# Mutating a minibinder against a type VI secretion amidase effector

The target is type VI secretion system amidase effector protein 4 from Weeksellaceae.

Target sequence: MNPSLYYNLWKFHPGKRVFPCNVSVHKNQCAIRMGIALHESKVDLKTFHGAVCWENHSDGFKHILRAQELAYWIDKHPSIFGNKKVFTRKKFPKLHHSDFWKMKGIIFIQNGWGPTDHIDIWNGSEMKGGETNYIDRNFDAIWFWELI

Starting binder: NEEEARRIAKIGDLLQAIGDLLREGSPEAEKLYQILKRFKAKYQKNSSADYKILVKMAQNIIDFYEKKRAQ

In silico complex, binder last:
């Protein structure tokens, strides 16, 4: 359990109104924002080998582009994040955001409506970089890393 | 307009994919590099803000690959 990691991730996540990369090229920036939160929280991302942005940024950090790749990377680091809980829509057809009440951690929504994937930090009632009702939509799975 | 925005996003996706393949060491690396150089040459003087972003992206990938080749 690493409560300082959770609070740092929440603190450093830019929020849904900040677009760290150019929106003409990157319409969905949820992974960009989560990558920034991880980087600013001093999580070592050296072993991340997925897609990163090719834009120049003043922070020098190459932003992580794809939520699925970041979710797989987090899943491979249980010493940092613990083990995920998995909620498939098939097994939990009535899953609702209230089922995550008071849980705090990283949420990944696989194959959601509109943009196919979403990754975010969850405070028990809302996402910092998205909308609570993403959980209420159709998806294949939710992966949740409870950090507190 | 939406059609132009979709075209810009598609080009961004293609440039991203090329950059990723060059980072991974694709066997097609030299061919992909020449595609980037032609793209830059074609759009280097385009005054559109969106194309300036795409040309800059292509240049960053070119710079990465040229540095990698030299090592």

All structures and outcomes here were computed, and none were measured.

## Helices 1 and 3 around target W54 and L65

The first design, R23→K/I61→V, changed residues in binder helices 1 and 3 that both rested against target W54. Its predicted affinity trailed that of the starting binder, which remained the current lead. No reliable pose emerged, perhaps because shorter side chains covered the tryptophan less well.

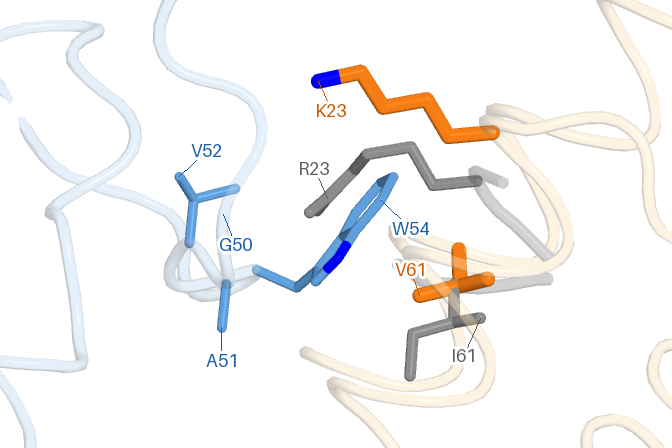
R23→K/I61→V near target V52 and W54, with old side chains gray, new ones orange and target residues blue. Throughout, dashed lines are the polar contacts of just the one model drawn; the text goes by what most predictions agree on, which may be fewer bonds.

A9→S/Q16→V replaced an alanine grazing target S24 and a glutamine that contacted target L65 and hydrogen-bonded to the V52 backbone. Predicted binding improved, making this the current lead. V16 nestled against target A51 and L65, plausibly suiting that nonpolar patch, while S9 made only glancing contacts. Binder R23 also gained a hydrogen bond to the target G50 backbone, and binder L54 and M57 reached target V25.

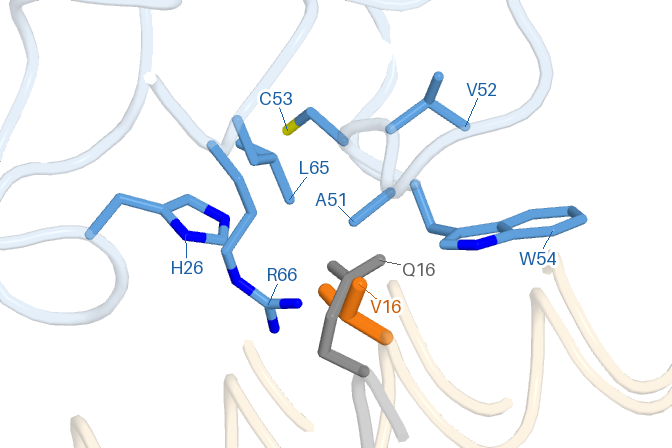
Q16→V near target A51, V52 and L65.

The binder was next changed by D20→P/I53→A. D20 had skimmed target G50 through V52 and W54, while I53 lay against target N22, V25 and E55. Modelled binding was severely impaired, with no dependable pose. Proline may have distorted helix 1, and alanine probably left a gap.

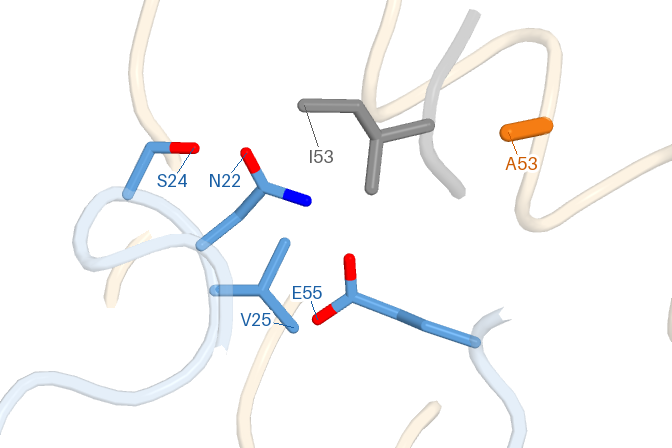
I53→A, overlaid on the earlier pose, near target N22, V25 and E55.

D20→N alone removed the charge from that lightly touching aspartate. The predicted affinity exceeded the current lead's, so it was kept. N20 still only brushed the target, binder E24 gained a hydrogen bond to target H49, and binder R23 left target W54. An uncharged amide may be easier to shield from water here, though its contacts explained little.

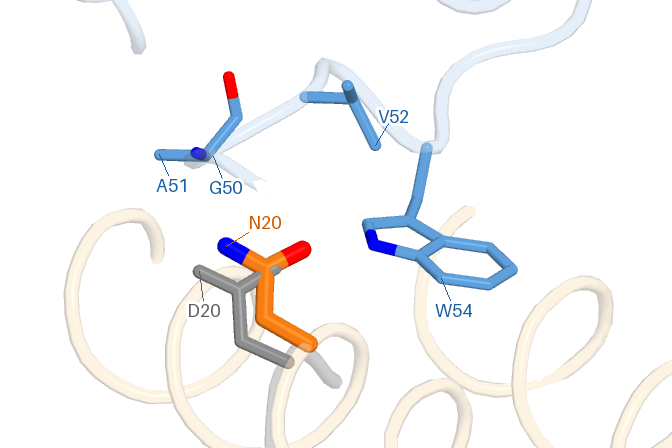
D20→N near target G50, A51 and W54.

## The H49 and S24 loops and the W54 ring

E24→V/F64→M altered that partner of target H49 and a phenylalanine lying against target W54. The result was a steep decline in predicted binding. M64 still met the tryptophan, but V24 made no lasting contact, and binder R23 lost a hydrogen bond to the target H49 backbone. Weaker polar contacts or the missing aromatic ring could have been responsible.

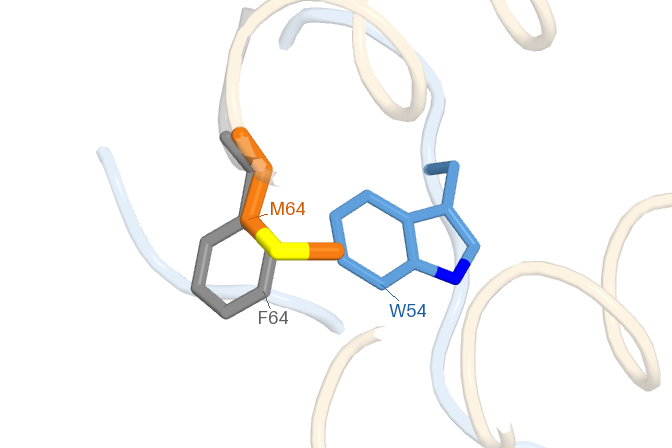
F64→M beside target W54.

With S9→G/E24→P, the same glutamate changed along with a serine skimming target S24, V25 and K27. Computed binding suffered badly. P24 had no stable partner, and binder R23 lost its hydrogen bonds to the target H49 and G50 backbone. Glycine and proline both tend to destabilize helices, so helix 1 may have loosened.

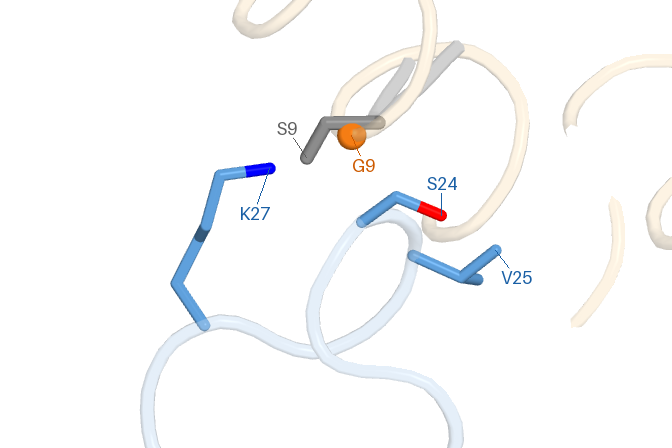
S9→G near target S24, V25 and K27.

I8→A/F64→T shrank residues touching target S24 and W54, respectively. Predicted affinity fell far short of the current lead's, and the pose became uncertain. Removing nonpolar bulk at two separate sites probably cost too much packing.

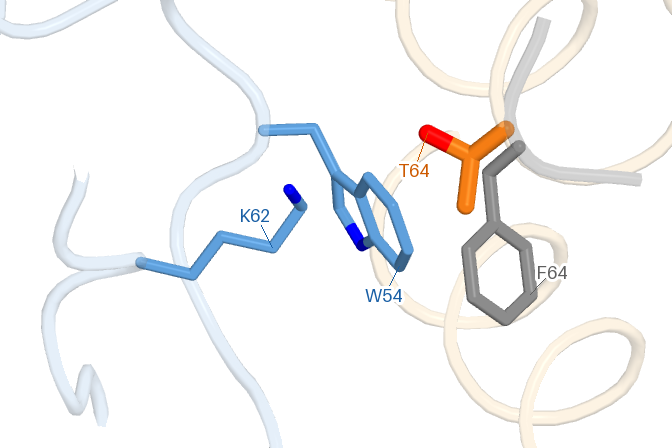
F64→T near target W54 and K62.

I53→T put a hydroxyl where isoleucine had leaned on target N22 and E55. Predicted binding hardly shifted, and the current lead stayed. T53 kept both contacts and added a hydrogen bond to target N22, which may only have offset the cost of burying a polar group.

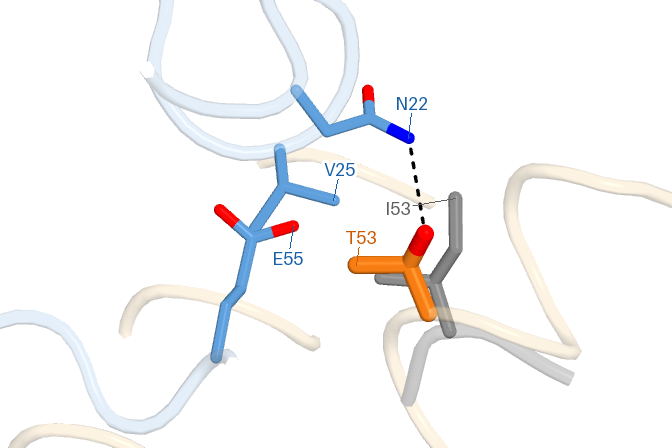
I53→T near target N22, V25 and E55.

The binder then received S9→T/A49→K, at the serine skimming target S24 and an alanine with no lasting target contact. Modelled binding was enhanced, and both mutations were carried forward. T9 hydrogen-bonded to the target S24 backbone, while K49 found no regular partner. Threonine's branch may have oriented its hydroxyl better, although neither mutation was tested alone.

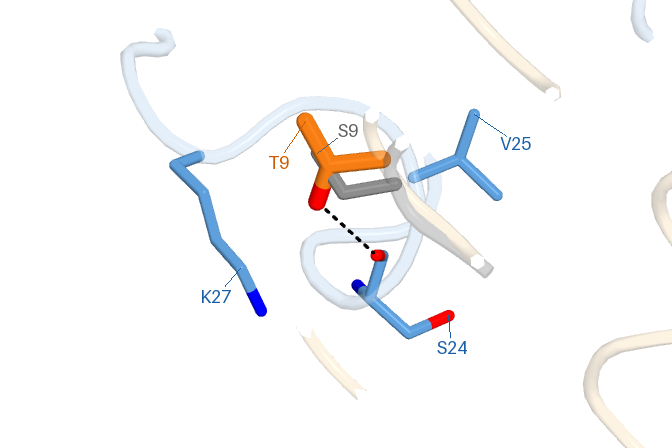
S9→T near target S24, V25 and K27.

## The nonpolar contacts and the G50 backbone

V16→Y/N60→M replaced the valine against target A51 and L65 and an asparagine hydrogen-bonded to target N56 and the W54 backbone. The expected affinity was far below the current lead's, with no trustworthy pose. Tyrosine may have been too large, and methionine could not reproduce the amide's hydrogen bonds.

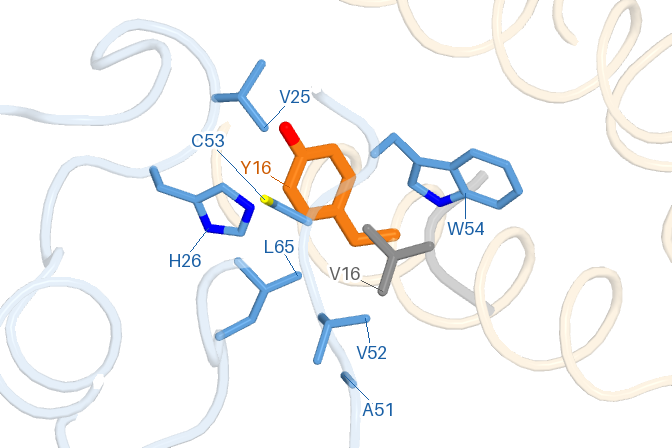
V16→Y near target A51 and L65.

I53→L/I61→Y reshaped isoleucines touching target N22 and E55, and target W54, respectively. Predicted binding dropped sharply, and no convincing pose was found. Both replacements lacked isoleucine's branch near the backbone, and tyrosine added bulk, so poor fit was a plausible cause.

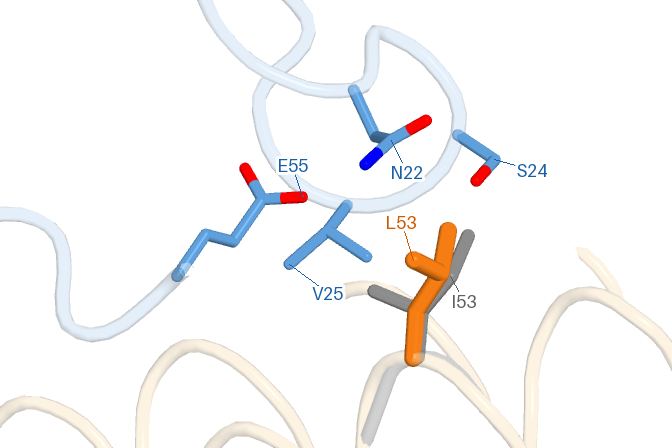
I53→L, overlaid on the earlier pose, near target N22 and E55.

R23→F/K56→R changed the arginine bonded to the target H49 and G50 backbone and a lysine grazing target N56. Computed binding was greatly impaired, leaving the pose unresolved. Phenylalanine cannot donate those hydrogen bonds, a likely cost, though R56 may also have contributed.

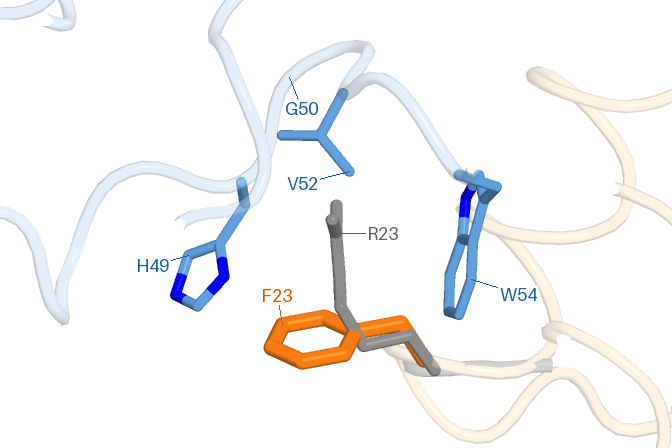
R23→F near target H49, G50 and W54.

## Helix 3 along target N22, E55 and N56

I53→T/K56→E revisited the isoleucine against target N22 and E55 and reversed the charge of the lysine near target N56. Predicted affinity surpassed the current lead's, and this design took over. T53 and binder D50 both hydrogen-bonded to target N22. E56 lay against target E55 and N56 and bonded to the latter's backbone, despite E55's like charge. Binder R23 returned to target W54, while it and binder E24 lost their bonds to target H49. Since I53→T had been neutral in an earlier lead, E56 or the combination probably supplied the gain.

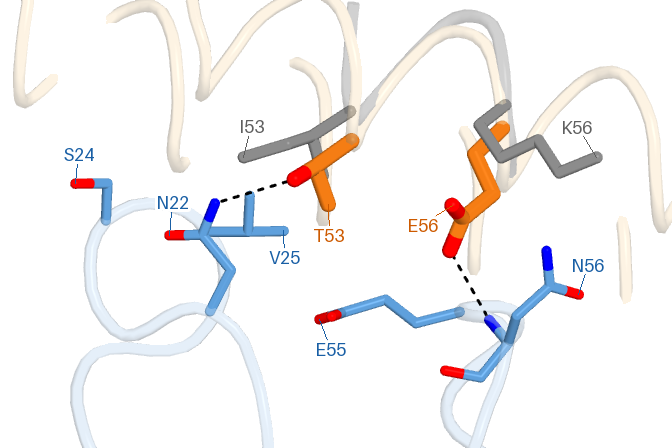
I53→T/K56→E near target N22, E55 and N56.

D50→E/E56→A lengthened the aspartate bonded to target N22 and S24 and trimmed the glutamate at target E55 and N56. Predicted binding declined. E50 touched target S24 without either hydrogen bond, and A56 only brushed target W54 and N56. Both side chains were apparently the wrong length for those bonds.

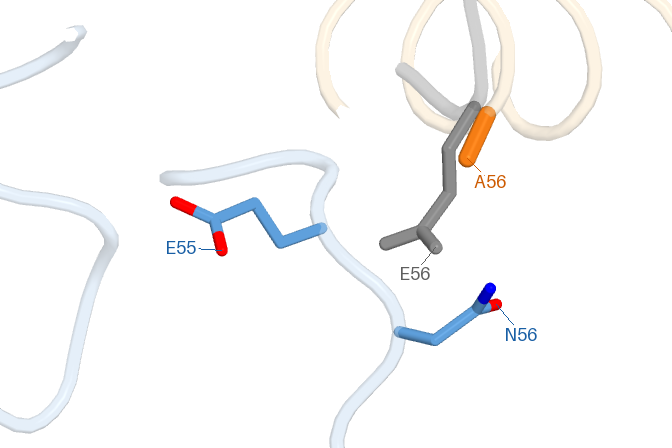
E56→A near target E55 and N56.

V16→Q/E56→Q restored the original glutamine at the target A51 and L65 patch and neutralized the same glutamate. Modelled binding weakened greatly. Q16 touched only target L65, and Q56 touched target N56 without the backbone bond. Any relief of charge repulsion was seemingly outweighed by lost contacts.

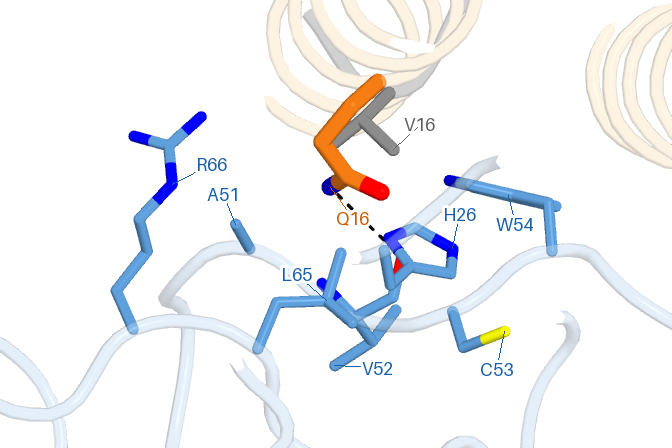
V16→Q near target A51 and L65.

E56→A/M57→E trimmed that glutamate again and replaced a methionine spanning target V25, W54 and E55. The predicted affinity lagged far behind the current lead's, with no credible pose. Besides giving up E56's hydrogen bond, this probably forced a charge between nonpolar side chains and beside an acid.

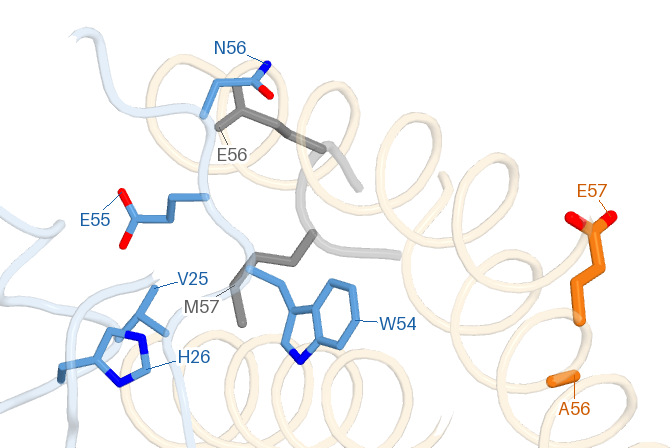
E56→A/M57→E, overlaid on the earlier pose, near target V25, W54 and E55.

N60→G removed the amide bonded to target N56 and the W54 backbone. Predicted binding fell. G60 merely grazed target W54, so the lost hydrogen bonds were a likely cause, perhaps alongside a more flexible helix.

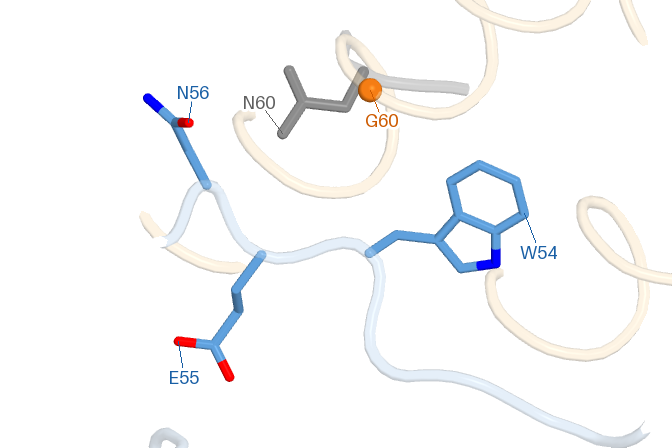
N60→G near target W54 and N56.

K49→H/D50→W changed a lysine brushing target N22 and the aspartate bonded to target N22 and S24. Computed binding was much poorer. H49 on the binder made no lasting contact, W50 touched target S24 without hydrogen bonding, and binder I8 lost target S24 and V25. The bulky ring may have pushed that loop away.

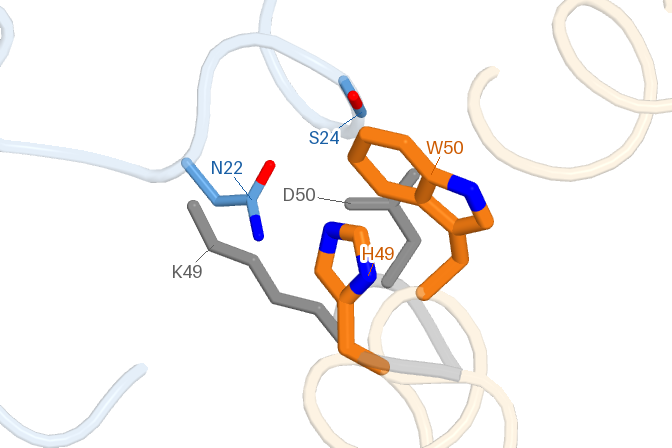
K49→H/D50→W near target N22 and S24.

## The whole interface

The best design carried A9→T/Q16→V/D20→N/A49→K/I53→T/K56→E. It was predicted to bind far better than the starting binder, with a confidently modelled interface.

Final binder: NEEEARRITKIGDLLVAIGNLLREGSPEAEKLYQILKRFKAKYQKNSSKDYKTLVEMAQNIIDFYEKKRAQ

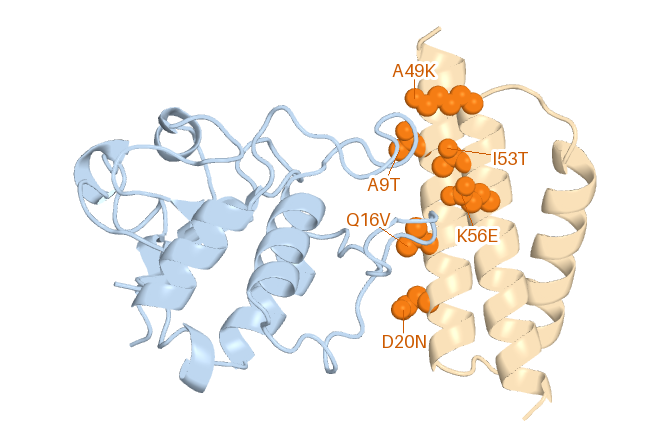
The final complex, with the target pale blue, the binder pale orange and mutated side chains as orange spheres.

The predictions favored nonpolar cover on this target's loops: binder M57, I61 and F64 around target W54, binder I8 and L54 against target V25, and a compact V16 at target A51 and L65.

Around that cover, they favored polar side chains of the right length. Binder T9, D50 and T53 bonded to target S24 or N22, binder R23 to the target G50 backbone, and binder E56 and N60 to target N56, with N60 also reaching the W54 backbone. Neutral asparagine was preferred to aspartate at binder position 20.

They disfavored designs with proline or glycine in the helices, large rings at binder positions 16, 23, 50 or 61, a charge at 57, or less bulk against target W54. Most of those mutations came in pairs, so their individual costs remained uncertain.